Mutational analysis of a minibinder against CutC

The target is CutC, a PF03932 family protein from Bacteroidales.

Target sequence: METELCAFSLEACRAAARAGVTRVELCASPYEGGTTPSAALIRRARQIPHLQLSVMIRPRGGDFLYTDDEFDLMLDEVDFARECGADCVVAGMLTPDGRVDEERTARLVDRCGSMQFTFHRAFDMTRDTAEALESLVRAGCYRVLTSGGRNTAMEGIDTIRALVAQSAGRIAIMAGSGVSPSNVRQLAGTGVDAVHFSARSLVESGMTYRNPTVSMGGVPGIPEYASVGADETKIREILDQLNS

Starting minibinder sequence: DEIAVLVDRNGREWRVRIHRLLGDDPYYNSYNGRRVEREYFEFTDEDGRRYRGRYIRYYDDDDDRLIRSYLQYRRL

Here is the predicted structure of the unmutated complex.
Amino acid sequence: METELCAFSLEACRAAARAGVTRVELCASPYEGGTTPSAALIRRARQIPHLQLSVMIRPRGGDFLYTDDEFDLMLDEVDFARECGADCVVAGMLTPDGRVDEERTARLVDRCGSMQFTFHRAFDMTRDTAEALESLVRAGCYRVLTSGGRNTAMEGIDTIRALVAQSAGRIAIMAGSGVSPSNVRQLAGTGVDAVHFSARSLVESGMTYRNPTVSMGGVPGIPEYASVGADETKIREILDQLNS
Amino acid sequence: DEIAVLVDRNGREWRVRIHRLLGDDPYYNSYNGRRVEREYFEFTDEDGRRYRGRYIRYYDDDDDRLIRSYLQYRRL
Repeated sequence: METELCAFSLEACRAAARAGVTRVELCASPYEGGTTPSAALIRRARQIPHLQLSVMIRPRGGDFLYTDDEFDLMLDEVDFARECGADCVVAGMLTPDGRVDEERTARLVDRCGSMQFTFHRAFDMTRDTAEALESLVRAGCYRVLTSGGRNTAMEGIDTIRALVAQSAGRIAIMAGSGVSPSNVRQLAGTGVDAVHFSARSLVESGMTYRNPTVSMGGVPGIPEYASVGADETKIREILDQLNS
Repeated sequence: DEIAVLVDRNGREWRVRIHRLLGDDPYYNSYNGRRVEREYFEFTDEDGRRYRGRYIRYYDDDDDRLIRSYLQYRRL
């Protein structure tokens, strides 16, 4: 069973490697569900031995209906990830009517060259996940990250099981969203090829002086004095459940 | 069972036993003037490890010359 950690820092990548995680999905912007990480972070993460590196290609938060300019940026970011020696990239693009954008997906897959392409949870925003899966197979997508069209993988577990059967080995299915030590064995039992988890922790700021009246983003609920890290203990607990 | 040599993205050669092909015909599409074939199979390496793999071949539309090929795989 392959395992993938969503990582927002170099230390999270190192924690994944220490624990024996198969792959990291390297992202920026944890409060937007992940965006393209900086070039410097990609280059540094690539140096970690014994860890597959998957790079998020997502120019902004919000929907997955991109302008031509935004899509051109995504193509350029795929080129950069390949030049840095990434093993995989992750992206997702939809049409206005909630279908996989099959043409744009095929273009990114072609641009990946030897890298594996993962279609992320934009898949769960599609109008029909069975239809979407066939679109991804035609586009040459290697893997899809899904919660079965539901908010969590457990809520979508019956659909995930159906997608595994429908795939018939043509595309790897990876279960994600809400994956924990308590449910990962059930999710693995669906026959998915991989599980994806964030194992997030908040790392308290070392700032002794704080200004509680100022917000950098102006969005309530984003902490100004904590950062997102990975809980290595939870990572190991998930792996232990898969190995028992 | 078929014995084959597959070449991965790093140029490493794999001596493998191919157990099952998922269909006889590869997927085809054409993009940017290239035909792309994707062949799906299971294989076993010399240490007995099992994999799900695909071999991707890019051909030039004008003269059907093989431009490049890749092995993508995951352990079972």

All structures and effects described here are computed predictions, assessed at the binding interface, and none has been measured.

The first mutant of the binder carries D25T, N32R, I67L and Y70F. Of the original residues, only Y70, in strand 6, makes steady contact, resting against target G113 and S114. The result is a predicted gain, and all four mutations are carried forward. F70 keeps the same packing, suggesting that the hydroxyl is dispensable. R32 lies near the like-charged target R111, but binder R34 acquires a salt bridge to target D110. That bridge may explain the gain, although no single mutation can be credited.

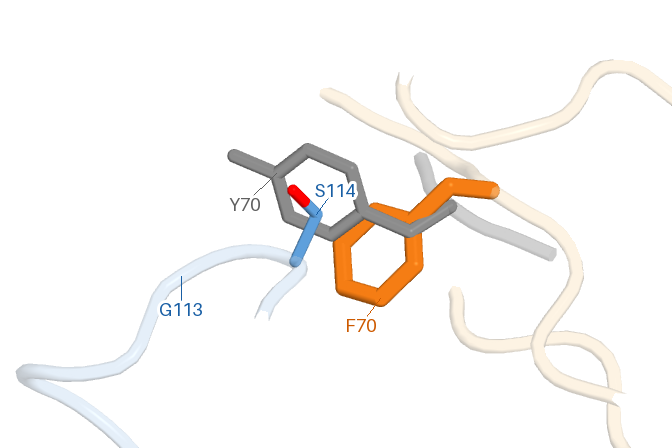
Y70F beside target G113 and S114, with the old side chain in gray, the new one in orange and target residues in blue. Dashes in these pictures mark polar contacts in a single prediction; the text follows the consensus of the predictions, so the two can differ.

The second mutant combines S30R, R38I, F70S and R74E. S30 has no lasting contact, R38 lies against target G140, and F70 covers target G113 and S114. R74, in strand 6, hydrogen-bonds to target Y142, packs against A172 and D193, and forms a salt bridge with D193. This is a far poorer predicted binder than the best design so far, and it cannot be placed reliably on the target. Putting a carboxylate beside target D193 is a plausible cause, perhaps compounded by lost packing.

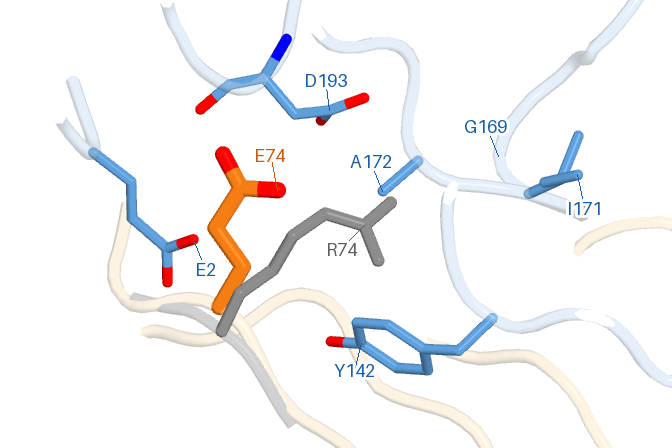
R74E, laid onto the earlier design's pose, near target Y142, A172 and D193.

R9N, T25S, R54Q and Q72M are tested together. The binder's loop residue R9 forms a salt bridge with target D87 and hydrogen-bonds to S114 and the A86 backbone, while T25 makes no steady contact. R54 bonds to the target backbone at G140 and C141, Q72 does so at S114 and M115, and both touch target Y142. The predicted loss is large. No dependable complex emerges, possibly because the shorter amides cannot reach arginine's partners and methionine cannot replace glutamine's hydrogen bonds.

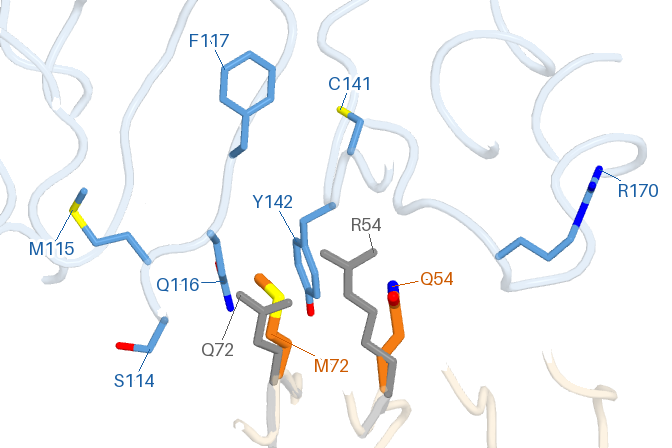
Q72M and R54Q, superimposed on the earlier design's pose, with target S114, M115, C141 and Y142.

On its own, R74K exchanges the arginine that meets target Y142, A172 and D193 for another cation. It is predicted to impair binding severely, leaving the binder's position uncertain. Positive charge alone therefore appears insufficient. The flat guanidinium group of arginine can donate hydrogen bonds in several directions while packing against its neighbors, which lysine's amine probably cannot match here.

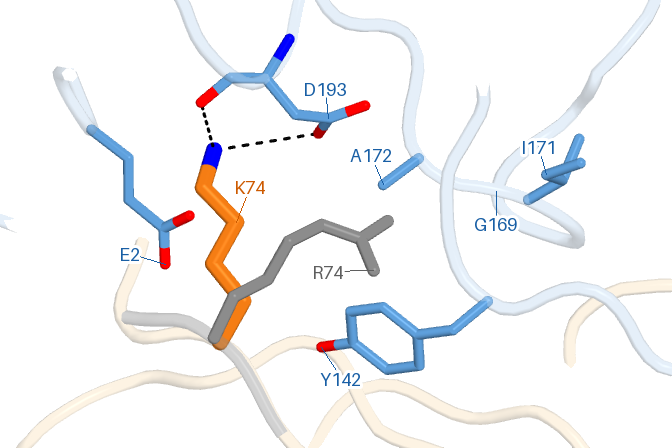
R74K among target E2, Y142, A172 and D193.

Another mutant joins R9Y, R38Y, Y58W and R74Q. The three arginines contact the target around D87, G140 and D193, respectively, whereas Y58 in strand 5 only grazes target D110 and G113. A large predicted loss follows, with no trustworthy bound arrangement. Neither tyrosine nor glutamine can supply the salt bridges of positions 9 and 74, which may be enough to explain it.

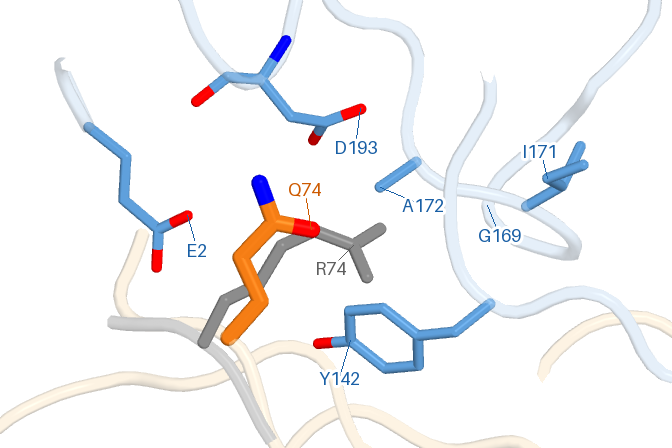
R74Q, placed on the earlier design's pose, beside target Y142, A172 and D193.

The mutations Y28Q, Y31H, R52K and Y58H come as a set. Y28 has no steady partner, Y31 leans on target R107 and D110, R52 touches target G169, and Y58 brushes target D110 and G113. The mutant is a much poorer predicted binder, and its placement is unresolved. Several small losses of packing may add up, or the binder's own sheet may be disturbed.

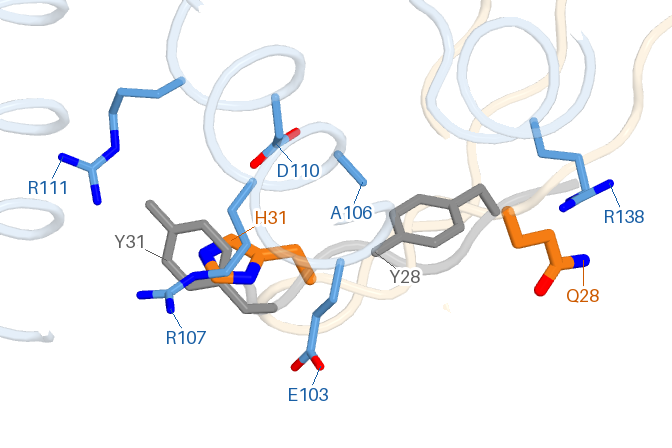
Y31H and Y28Q with target R107, D110, R111 and R138.

R34S, R54Q, F70I and R74K alter strands 4 to 6 of the binder. R34 and R74 form salt bridges with target D110 and D193, R54 bonds to the target backbone at G140 and C141, and F70 covers target G113 and S114. Together they are predicted to impair binding greatly, and the model gives no reliable interface. Since R74K alone already causes a large loss, little can be inferred about the other three.

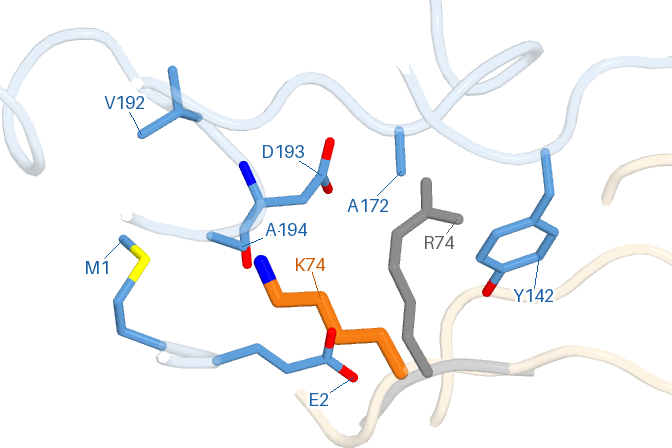
R74K, overlaid on the earlier design's pose, with target Y142, A172, V192 and D193.

The next mutant contains D24E, R32Y, E37Q and F70Y. D24 and E37 lack steady contacts, R32 sits near target R111, and F70 rests on target G113 and S114. It is a poorer predicted binder than the best design so far. Y32 packs against target D110 and Y70 retains the ring's contacts, but binder R9 loses its hydrogen bond to target S114. Removing the like-charge pairing at position 32 seems to offer too little to offset the other changes.

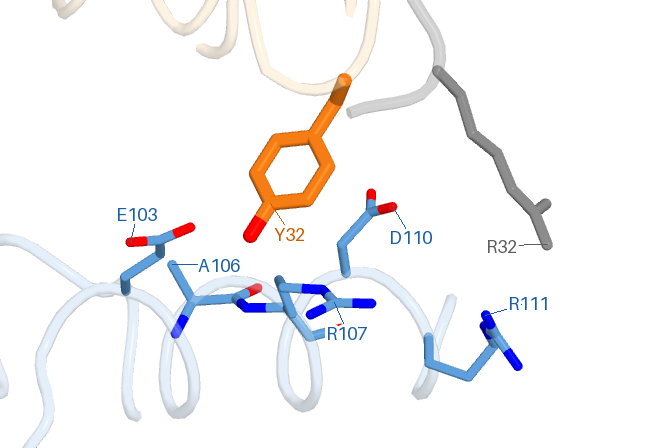
R32Y beside target R107, D110 and R111.

The single mutation R74V puts a small, branched side chain where arginine engages target Y142, A172 and D193. The outcome is a large predicted loss, without a credible docked structure. Valine offers neither the reach nor the polar group of arginine, so hydrophobic character alone seems no better a substitute than charge alone.

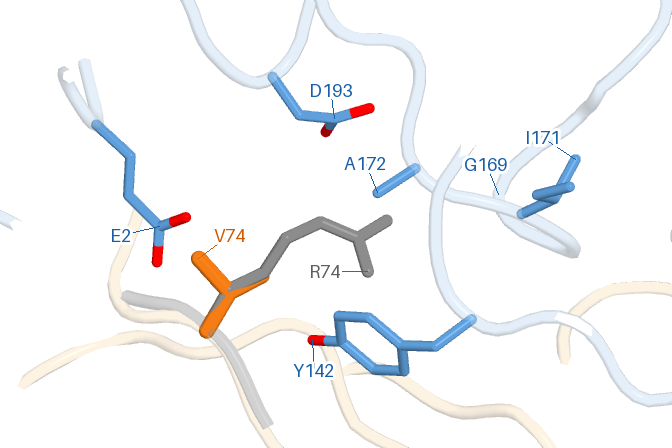
R74V, laid onto the earlier design's pose, near target Y142, A172 and D193.

L22F, Y28W, R38H and R52E are introduced together. Binder L22 and R52 both touch target G169, R38 meets target G140, and Y28 has no persistent contact. This mutant is a far poorer predicted binder, with no well-defined position on the target. Glycines allow a close approach to the target backbone, and the new rings or the reversed charge may fit such surfaces badly.

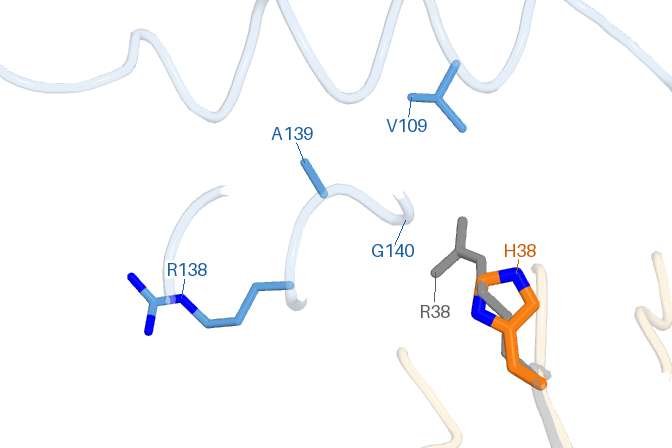
R38H, superimposed on the earlier design's pose, with target R138, A139 and G140.

In the mutant bearing R9V, Y28V, R32A and F70M, the old contacts are those of R9 with target A86, D87 and S114, and of F70 with target G113 and S114. R32 neighbors target R111, and Y28 has no regular partner. The combination is predicted to impair binding. V9 still touches target S114 and M70 preserves the packing at its site, while binder N29 gains a hydrogen bond to the target R138 backbone and binder L22 leaves target G169. Losing the salt bridge and hydrogen bonds of R9 is a likely contributor.

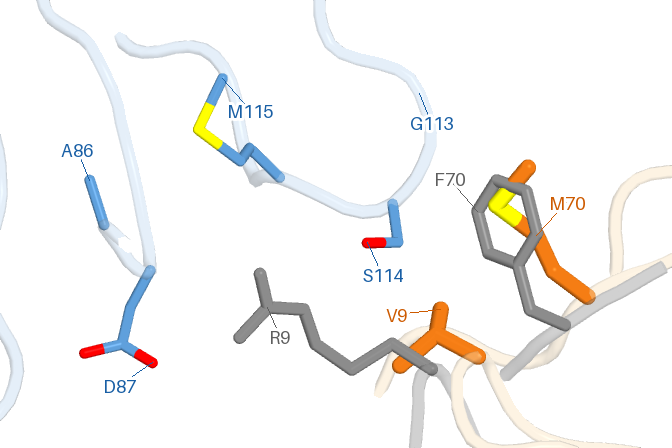
R9V and F70M near target A86, D87, G113 and S114.

A4V and V16I, at strand positions without steady target contact, accompany R32Y and F70Y, which replace the arginine near target R111 and the ring on target G113 and S114. The predicted loss is large. Y32 packs against target D110 and Y70 adds a hydrogen bond to the target G113 backbone, but binder L22 loses contact with target G169. These contacts do not readily explain the size of the effect. Both mutants that pair R32Y with F70Y lose ground, and here the bulkier residues at 4 and 16 may also strain the fold.

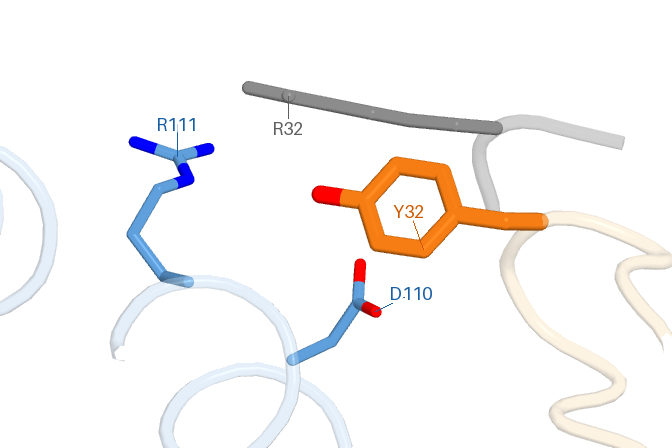
R32Y with target D110 and R111.

A further mutant carries R38Y, Y58T, F70Y and Y73N. R38 contacts target G140, Y58 skims target D110 and G113, F70 lies over target G113 and S114, and Y73 bonds through its backbone to target Y142. These mutations are predicted to impair binding strongly, and no bound geometry can be trusted. Asparagine could make the same backbone bond, so any harm at position 73 may be indirect, perhaps through a less stable strand.

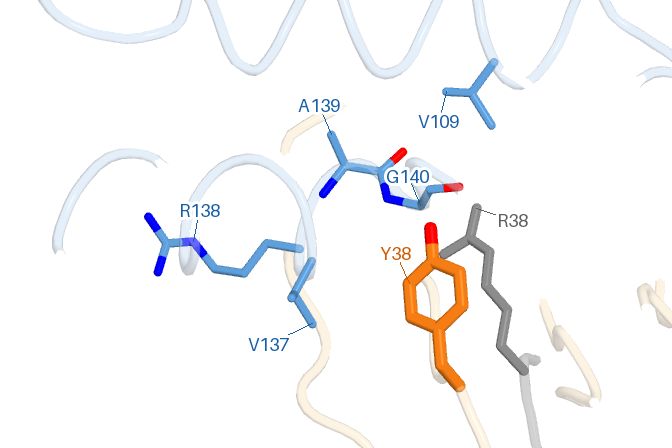
R38Y beside target V109, V137 and G140.

N29F, Y31D, E37Y and I56V change three strand residues that lack steady contacts, along with the loop tyrosine that rests on target R107 and D110. The mutant is a better predicted binder and becomes the best design so far. D31 still packs against target R107 and now forms a salt bridge with it, despite the like charge of target D110 nearby. The other new residues make no lasting contact. The bridge is the most evident explanation, though effects within the binder cannot be excluded.

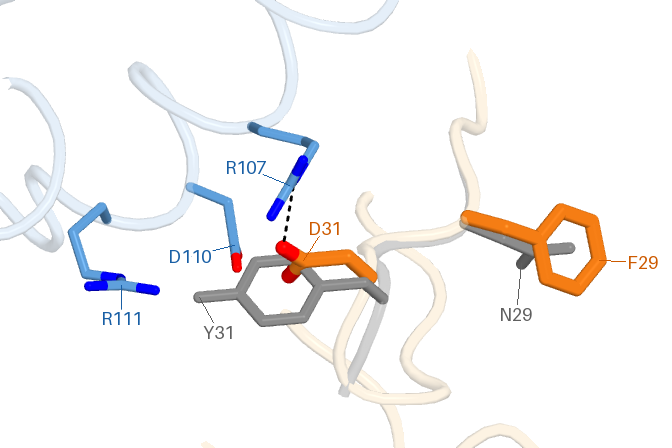
Y31D and N29F with target R107, D110 and R111.

On this background, R9K, R52E, R68A and F70Q are combined. R9 engages target A86, D87 and S114, and F70 covers target G113 and S114. R52 makes only marginal contact with target G169, as R68 does with target G113 and S114. A large predicted loss results, and the binding mode is uncertain. Lysine may fail to reproduce arginine's bonding at position 9, and glutamine lacks the broad face of the ring at 70.

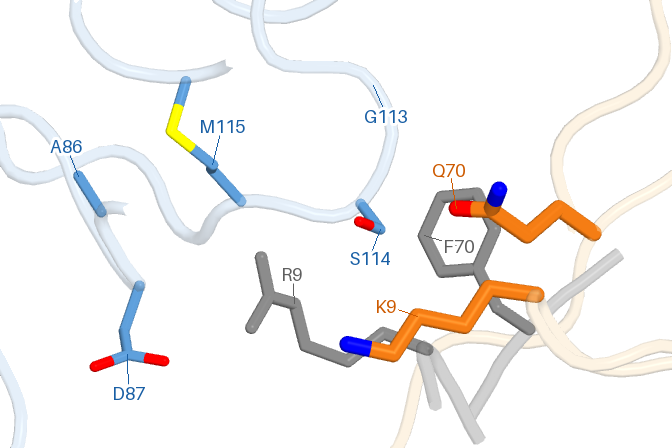
R9K and F70Q beside target A86, D87, G113 and S114.

F70I alone replaces the ring lying on target G113 and S114 with a branched aliphatic group. The mutant is a much poorer predicted binder. I70 touches the same target residues, so the contacts alone do not account for the difference. A flat ring probably fits this glycine-containing loop more closely than isoleucine can.

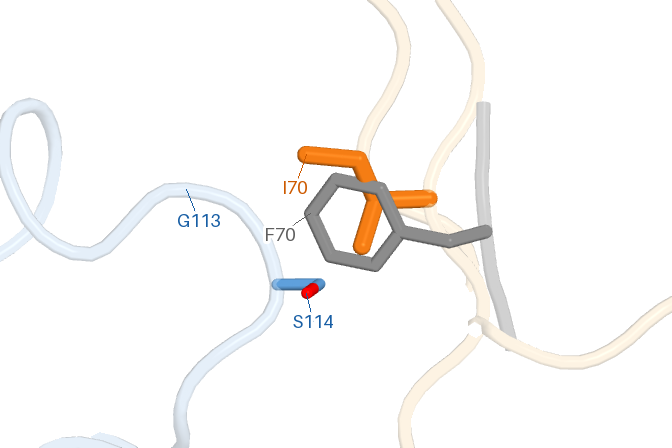
F70I against target G113 and S114.

S69A removes a hydroxyl from a strand 6 residue that has no steady target contact. It is predicted to improve binding and is retained. A69 makes no steady contact either, so the interface offers no direct explanation. The mutation may help to settle the strand that presents binder F70, Q72 and R74.

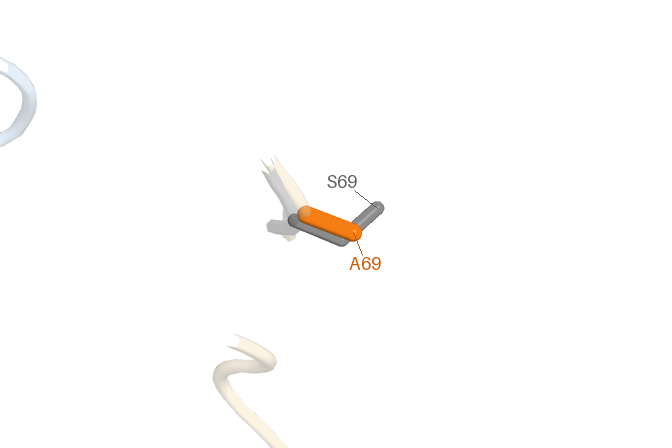
S69A, with no target residue close enough to be drawn.

The best design overall carries D25T, N29F, Y31D, N32R, E37Y, I56V, I67L, S69A and Y70F. It is a far better predicted binder than the starting design, and its interface is modelled with confidence.

Final sequence: DEIAVLVDRNGREWRVRIHRLLGDTPYYFSDRGRRVYREYFEFTDEDGRRYRGRYVRYYDDDDDRLLRAFLQYRRL

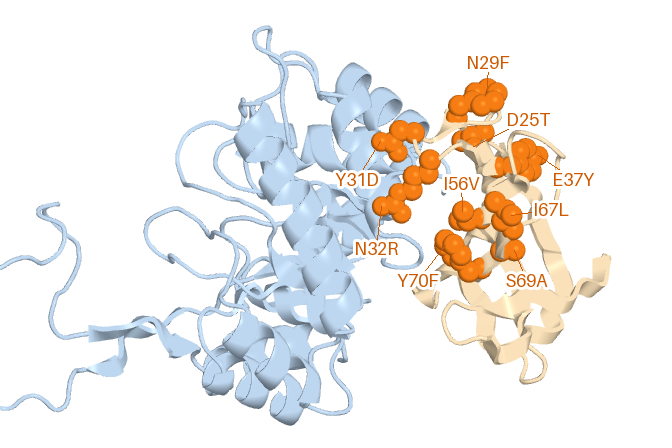
The final complex, with the target in pale blue, the binder in pale orange and side chains that differ from the start as orange spheres.

The predictions favor a binder that lays strand 6 across the target's loops. Position 74 calls for arginine to engage target Y142, A172 and D193, and position 70 for a flat ring, phenylalanine in the best design, over target G113 and S114. Single mutations support both preferences, as well as alanine over serine at 69. Binder Q72 and R54 supply hydrogen bonds to the target backbone, R9 pairs with target D87, and R38, L22 and R52 cover target G140 and G169, although the case for keeping these rests on combined mutations. Along the target helix, the favored design offers complementary charges, with binder D31 facing target R107 and binder R32 and R34 facing target D110.

The changes to avoid, according to these predictions, are replacing binder R74, even with lysine, and trading the ring at 70 for isoleucine. Removing several of the interface's arginines or hydrogen-bonding side chains at once is also disfavored. At this site, the shape of a side chain appears to matter alongside its charge or hydrophobicity.